# Substitutions in an antibody Fv directed at a BrnT family toxin

Target, a bacterial BrnT family toxin: MQFEWDEAKNLENVRKHEIDFADVPEIFEGPMLIELDERFNYGEDRWFGIGLLGNGVAVVVWIERQNDVIRIISARRANRHERQRLKQYLSY

Starting Fv, with the heavy (H:) and light (L:) chains each numbered sequentially: VH: EVQLVQSGAEVKKPGESLKISCKGSGYSFTYYPIAWVRQMPGKGLEWMGMIYPGSGFTRYSPSFQGQVTISADKSITTAYLQWSSLKASDTAMYYCARPHQVHLTAMGYWGQGTLVTVSS VL: DIVMTQTPLSSPVTLGQPASISCRSSQSVLSRDGIIYLSWLQQRPGQPPRLLIYKASNRFSGVPDRFSGSGAGTDFTLKISRVEAEDVGVYYCMQLFQEPFTFGGGTKVEIK

The predicted pose of the binder on its target:
């Protein structure tokens, strides 16, 4: 698995959400509730995932570019509804 | 190039312990779960549970909860399935499997299987 | 638990003829964002399972185009347009929508 991102987008994400994309790969080491966020070009769909980051719950948006290449688009802390969705998914 | 290589066949007696292994290679081991699947002789496939080796997060099918332990050692890219006390009914082929993608929609890569025979 | 029911249990087929395998789930395996958590596996005699189709209709890498999947909701079909000798084996549907993940009972394809 390789992770990539636009560094200008990362700096904006750190300013806005206090999450560095360099820390985001940890989310992929655990279970995630994954949904299709937006359909783009053939084979480059945008995905939305709710997962574990550090001691909390985070949301990551990414594009799968090719086999095992993840382009990180944004990451933020989950809101109450999203935390509840993940809790329900993992409980059952 | 993704490969899951399992430990060899086992012949055991009831009451003995056993730990079988599944070594992953050709991919980033900690970003994909490993599932264990049982196939009893002449029967179909049963999902036993899975582990996310990076976080240690582990899930069991209710049918296998408390019957086996699933674990991993990420330093050697290996997942394990373990019994503390084998029964004759544990005689089966055991497969490890990994999803084809991060999104868990199918099991894309399978180990060769480990035959476990438990008899008096 | 989601019960996966396959028919037929056995499908003897003449070489070069089509085969069709049905899988029915006891409840929907379609998520609200439109993803179908249904896959098809092939197990040749003496071999581990092999992924053929994921998300109901997507052919996995290296799988010949004579294999196709279809369906939505609770009814799914795997088709082999022209059965070859190497297609002998047992075929399983599998759902990954809800734990415990479950398989169909299998359909044996054999040459008659």
């Amino acid at each position: 698995m390789q992770f990539e991102w636009d560094e200008a987008k990362n700096l904006e994400n750190v300013r806005k959400h206090e999450i560095d994309f360099a820390d985001v790969p940890e989310i992929f080491e655990g279970p995630m509730l994954i949904e299709l966020d937006e359909r783009f070009n053939y084979g480059e769909d945008r995905w939305f995932g709710i997962g574990l980051l550090g001691n909390g719950v985070a949301v990551v948006v990414w594009i799968e570019r090719q086999n095992d290449v993840i382009r990180i688009i944004s990451a933020r802390r989950a809101n109450r509804h999203e935390r509840q969705r993940l809790k329900q998914y993992l409980s059952y | 190039e993704v490969q899951l290589v399992q430990s060899g066949a086992e012949v055991k007696k009831p009451g003995e312990s056993l730990k079988i292994s599944c070594k992953g290679s050709g991919y980033s081991f900690t970003y994909y779960p490993i599932a264990w699947v049982r196939q009893m002789p002449g029967k179909g496939l049963e999902w036993m549970g899975m582990i996310y080796p990076g976080s240690g997060f582990t899930r069991y099918s209710p049918s296998f909860q408390g019957q086996v332990t699933i674990s991993a050692d990420k330093s050697i890219t290996t997942a394990y399935l373990q019994w503390s006390s084998l029964k004759a009914s544990d005689t089966a082929m055991y497969y490890c499997a990994r999803p084809h993608q991060v999104h868990l929609t199918a099991m894309g890569y399978w180990g060769q299987g480990t035959l476990v025979t438990v008899s008096s | 638990d989601i019960v996966m029911t396959q028919t037929p249990l056995s499908s003897p087929v003449t070489l070069g003829q089509p085969a069709s395998i049905s899988c029915r789930s006891s409840q929907s395996v379609l998520s609200r964002d439109g993803i179908i958590y249904l896959s098809w596996l092939q197990q040749r005699p003496g071999q581990p399972p092999r992924l053929l189709i994921y998300k109901a209709s997507n052919r996995f890498s290296g799988v010949p185009d004579r294999f196709s999947g279809s369906g939505a909701g609770t009814d799914f079909t795997l088709k082999i347009s022209r059965v070859e000798a190497e297609d002998v084996g047992v075929y399983y549907c599998m759902q990954l929508f809800q734990e415990p993940f479950t398989f169909g009972g299998g359909t044996k394809v054999e040459i008659k």

All structures and outcomes described here were predicted by computer, and none has been tested experimentally.

## H:G54Y

H:G54Y, in CDR-H2, was predicted to diminish binding severely. H:Gly54 had only grazed target Glu29, and the tyrosine packed against it. However, neighbouring H:Ser55 lost its hydrogen bonds to the backbone of that glutamate, and H:Val102 lost contact with target Met1. The added bulk probably kept the loop from lying close to the target's main chain.

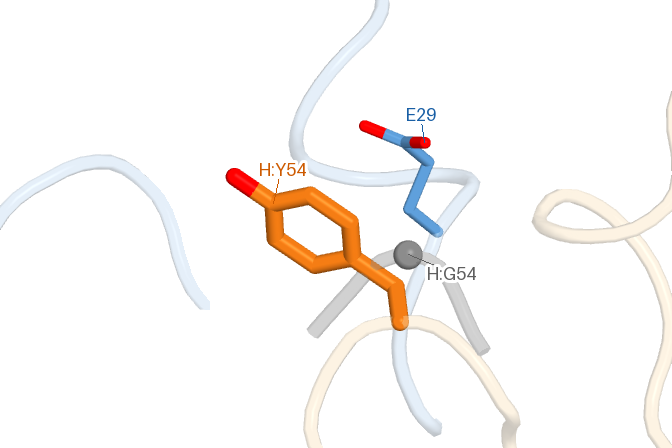
H:G54Y beside target Glu29, with the old residue in gray, the new side chain in orange and the target in blue. The close-ups each come from a single predicted structure, whose polar contacts are dashed; the text goes by what most predictions agree on, which may be fewer bonds.

## H:S55Y

At the next position, H:S55Y came out behind in the prediction. The tyrosine hydrogen-bonded to target Glu26 and the Leu52 backbone and lay against Glu29, Gly30 and Leu52, while H:Arg59 and L:Glu99 picked up contacts with target Tyr89. The serine's bonds to the target Glu29 backbone disappeared, as did contacts elsewhere with target Met1, Pro25 and Leu90. The new interactions apparently could not replace the original fit.

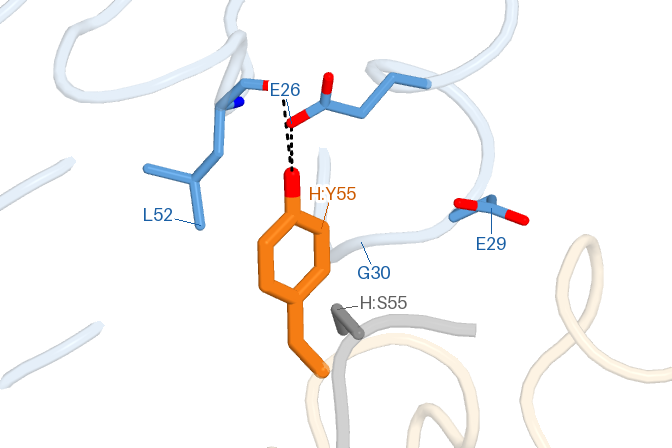
H:S55Y with target Glu26, Glu29, Gly30 and Leu52.

## H:S55D

H:S55D was predicted to be strongly deleterious. Whereas serine had bonded to the backbone of target Glu29, the aspartate variant could not be placed reliably, so its contacts offered no explanation. Repulsion between the new carboxylate and the nearby glutamate was one possible cause.

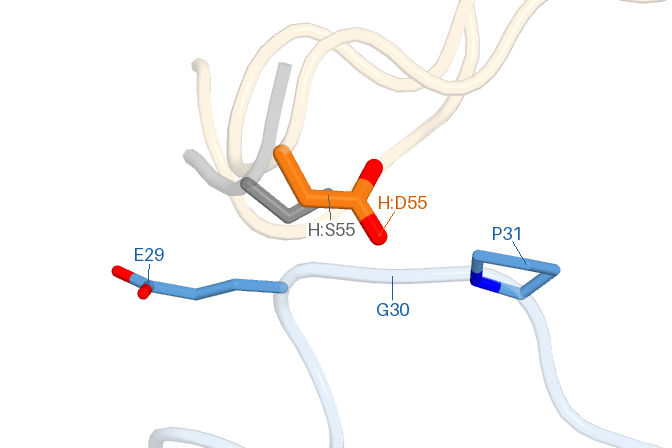
The site of H:S55D, with target Glu29, Gly30 and Pro31.

## H:T30R

In CDR-H1, H:T30R was expected to enhance affinity. Threonine had rested against target Glu29 and hydrogen-bonded to it. Arginine kept the packing and formed a salt bridge, and this pairing of opposite charges probably outweighed the loss of a hydrogen bond from H:Arg59 to the backbone of target Tyr92. The variant became the baseline.

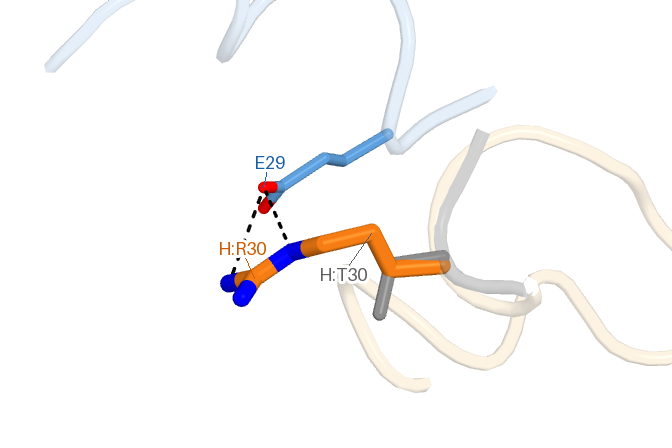
H:T30R next to target Glu29.

## H:P99V

Added to that baseline, H:P99V in CDR-H3 was predicted to boost binding. Neither proline nor valine made a lasting contact with the target, and H:Ser28 lost its packing against target Met1, so the contacts did not explain the gain. Removing proline's constraint on the backbone may have let the loop settle more favorably. The substitution was carried forward, making H:T30R+H:P99V the baseline.

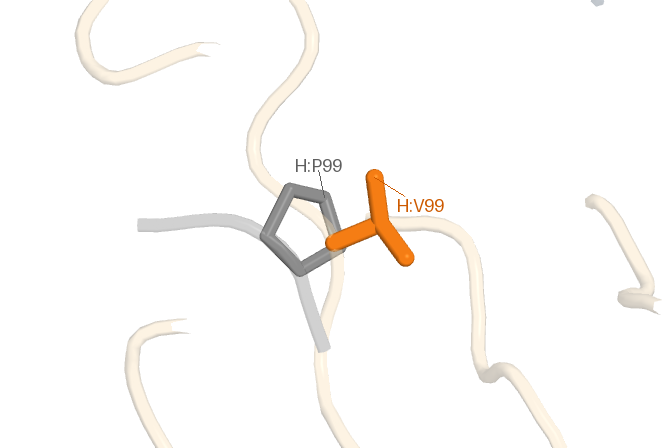
H:P99V, with no target residue near enough to be shown.

## L:K55Y

The CDR-L2 substitution L:K55Y was predicted to be neutral. Lysine had no persistent contact with the target, and tyrosine only brushed target Trp47. Such a glancing encounter between aromatic side chains probably buried too little surface to matter, and lysine was retained.

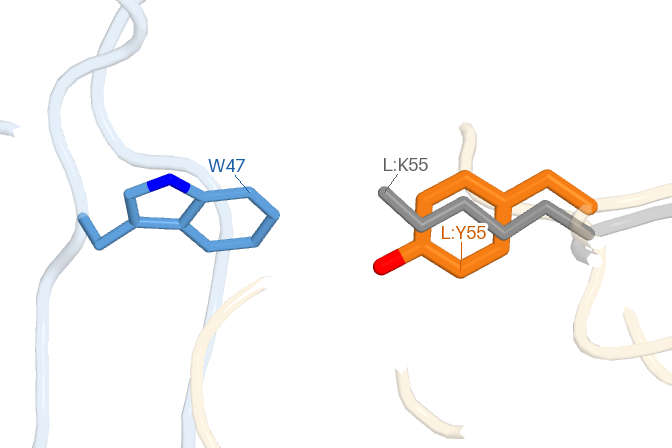
L:K55Y near target Trp47.

## H:R30F

H:R30F was expected to reduce affinity. Phenylalanine still lay against target Glu29 but could not reproduce the salt bridge. Threonine, arginine and phenylalanine had all packed here, which suggested that arginine owed its advantage to charge more than to size. H:Arg30 stayed.

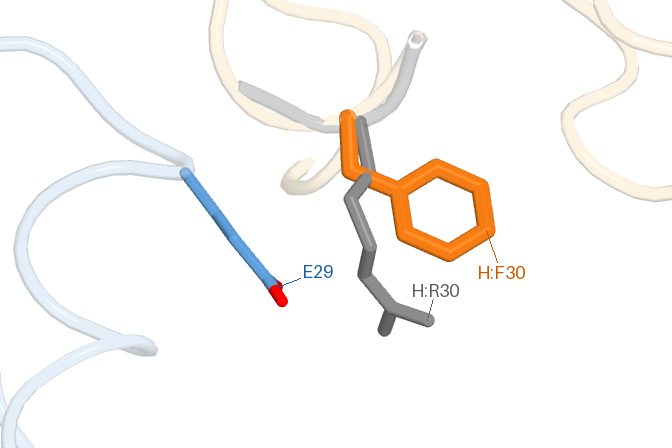
H:R30F alongside target Glu29.

## H:V102F

H:V102F, in CDR-H3, came out level with the baseline in the prediction. Valine sat against a hydrophobic patch formed by target Met1, Phe28, Ile34 and Trp62. Phenylalanine kept these contacts and also reached target Met32 and Glu64, while L:Asp33 came close to the similarly charged target Glu38. The extra packing may have been worth little, or may have been offset by repulsion. The substitution was not kept.

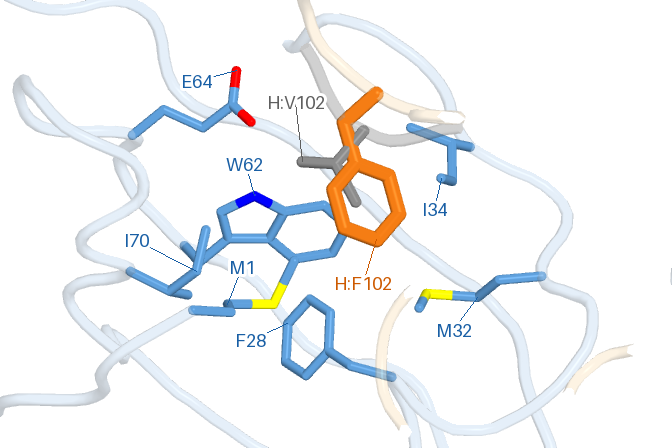
H:V102F among target Met1, Phe28, Met32, Ile34, Trp62, Glu64 and Ile70.

## H:H100N

Predicted binding hardly changed with H:H100N, also in CDR-H3. Histidine had lightly touched target Glu64 and Asp68, and asparagine kept only a faint contact with Asp68. Neither side chain seemed to engage these acids closely enough to contribute much, and the baseline stood.

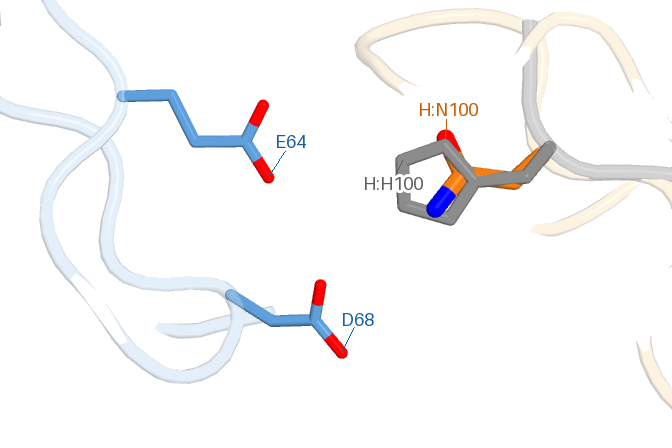
H:H100N with target Glu64 and Asp68.

## H:R59Q

In CDR-H2, H:R59Q was expected to leave affinity about the same. Arginine had donated a hydrogen bond to the backbone of target Leu90, whereas the shorter glutamine made no sustained contact. This bond near the target's C-terminus therefore appeared dispensable, although arginine remained in the baseline.

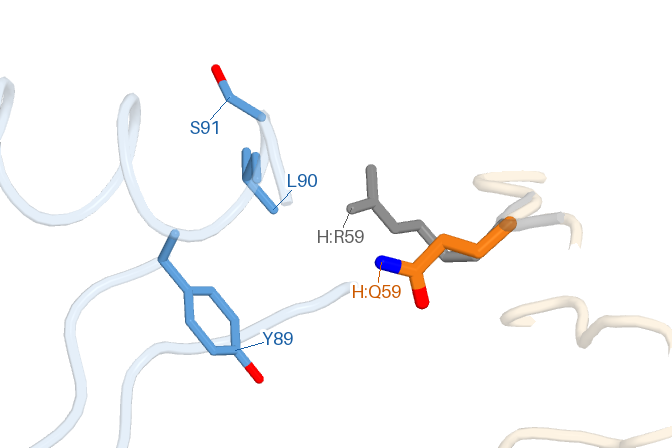
H:R59Q with target Tyr89, Leu90 and Ser91.

## L:R32Y

L:R32Y, in CDR-L1, was predicted to be neutral. Arginine had formed a salt bridge with target Glu35 but also sat near the positive charge of target Arg85. Tyrosine simply packed against the glutamate. Removing an attraction and a repulsion together may have left the balance unchanged, and the variant was not carried forward.

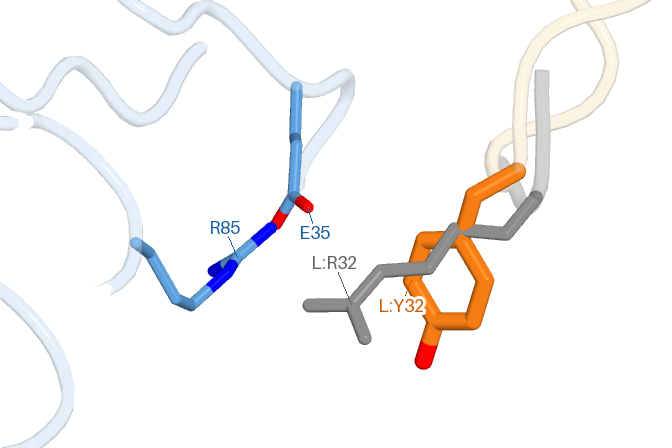
L:R32Y with target Glu35 and Arg85.

## H:Y52A

H:Y52A came out far behind in the prediction. This CDR-H2 tyrosine had covered target Gly30 and Pro31, whereas alanine only skimmed target Glu29 and Gly30. H:Arg59 also lost its bond to the target Leu90 backbone. A glycine and a proline offer a surface that suits a broad aromatic ring, and losing that cover was the likely cost.

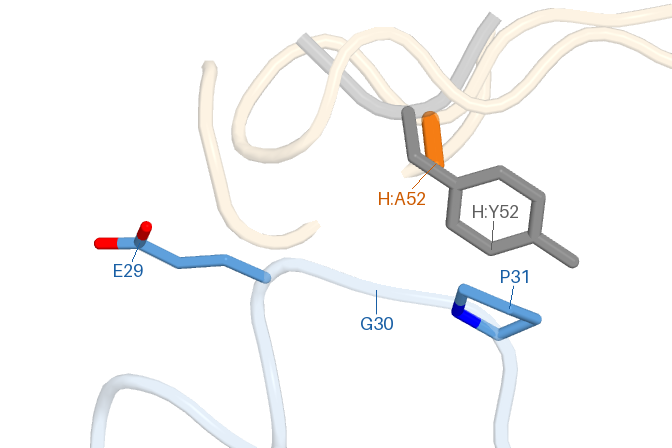
H:Y52A facing target Glu29, Gly30 and Pro31.

## H:G54V

H:G54V was predicted to diminish binding. Like tyrosine at this position, valine turned glycine's faint contact with target Glu29 into packing, and again H:Ser55 lost its hydrogen bonds to that residue's backbone. The same loss with such different side chains suggested that the loop needed glycine's small size or its conformational freedom.

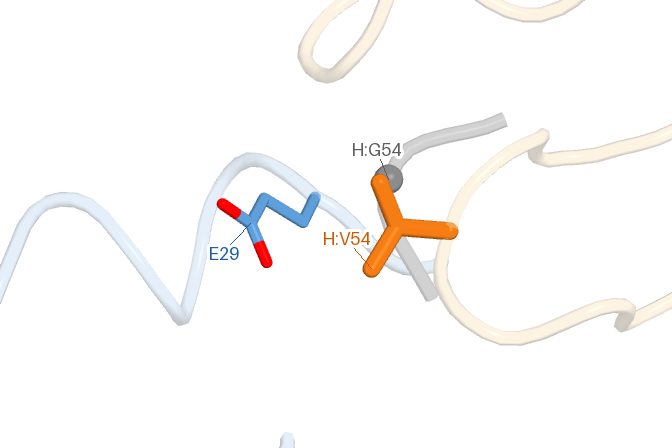
H:G54V beside target Glu29.

## H:Y52I

H:Y52I was predicted to be deleterious. Isoleucine preserved the packing against target Gly30 and Pro31 and added target Glu29, so the contacts alone did not account for the decline. Taken with the alanine variant, the result suggested that a branched aliphatic group could only partly replace the flat tyrosine ring. H:Tyr52 was retained.

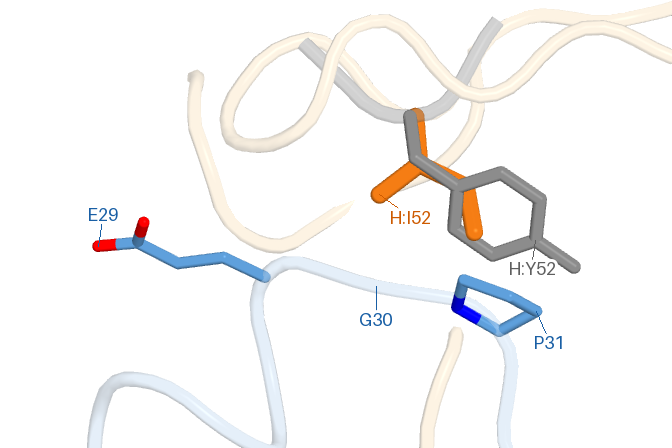
H:Y52I with target Glu29, Gly30 and Pro31.

## H:V102P

H:V102P came out ahead in the prediction. Proline kept valine's contacts with target Met1, Phe28 and Trp62 but gave up Ile34. Next door, H:Gln101 gained a hydrogen bond to the backbone of target Phe28. H:Tyr52 also packed against target Glu29, and L:Asp33 replaced L:Ile35 against target Trp47. Since phenylalanine's wider reach had brought no predicted benefit, proline probably helped by shaping CDR-H3 and positioning its neighbours. The substitution was kept.

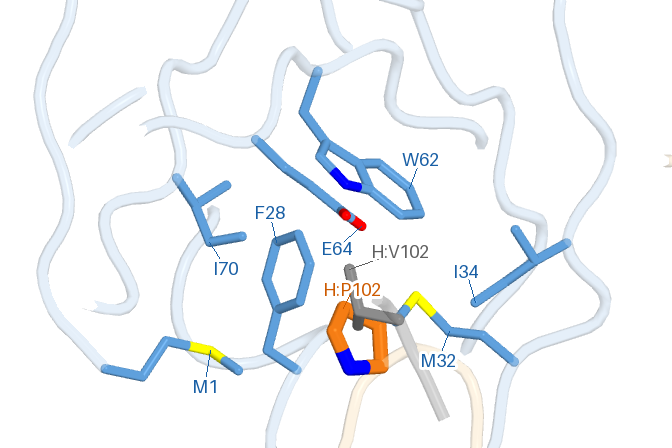
H:V102P among target Met1, Phe28, Met32, Ile34, Trp62, Glu64 and Ile70.

## H:T30R+H:P99V+H:V102P

The best design combined H:T30R+H:P99V+H:V102P. It came out far ahead of the starting Fv in the prediction, and its interface was modelled with confidence.

Final Fv: VH: EVQLVQSGAEVKKPGESLKISCKGSGYSFRYYPIAWVRQMPGKGLEWMGMIYPGSGFTRYSPSFQGQVTISADKSITTAYLQWSSLKASDTAMYYCARVHQPHLTAMGYWGQGTLVTVSS VL: DIVMTQTPLSSPVTLGQPASISCRSSQSVLSRDGIIYLSWLQQRPGQPPRLLIYKASNRFSGVPDRFSGSGAGTDFTLKISRVEAEDVGVYYCMQLFQEPFTFGGGTKVEIK

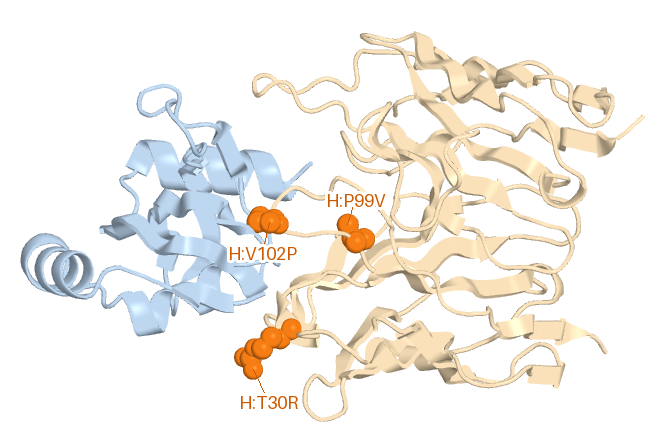
The whole final complex, with the target in pale blue, the binder in pale orange and the side chains that differ from the start as orange spheres.

## What the predictions favored

The predictions favored a heavy chain fitted closely to the target segment from Phe28 to Pro31. This meant a positive side chain, H:Arg30, paired with target Glu29, and an aromatic ring, H:Tyr52, over target Gly30 and Pro31. It also meant small residues, H:Gly54 and H:Ser55, which appeared to let CDR-H2 hydrogen-bond to the target backbone.

In CDR-H3, the preferred arrangement was H:Val99 away from the contact surface and a compact, rigid H:Pro102 against target Met1, Phe28 and Trp62. H:Tyr31, H:Tyr32, H:Phe57, H:Gln101, H:His103 and L:Asp33 also contacted the target in the final model, but were never varied. Positions H:59, H:100, L:32 and L:55 tolerated the substitutions tried without predicted gain.

The changes to avoid were added bulk at H:54 or H:55, an acid at H:55, loss of the ring at H:52 and loss of the positive charge at H:30. Extra packing alone did not improve predicted binding, and variants that gained it at the expense of the hydrogen bonds to the target Glu29 backbone consistently fell behind.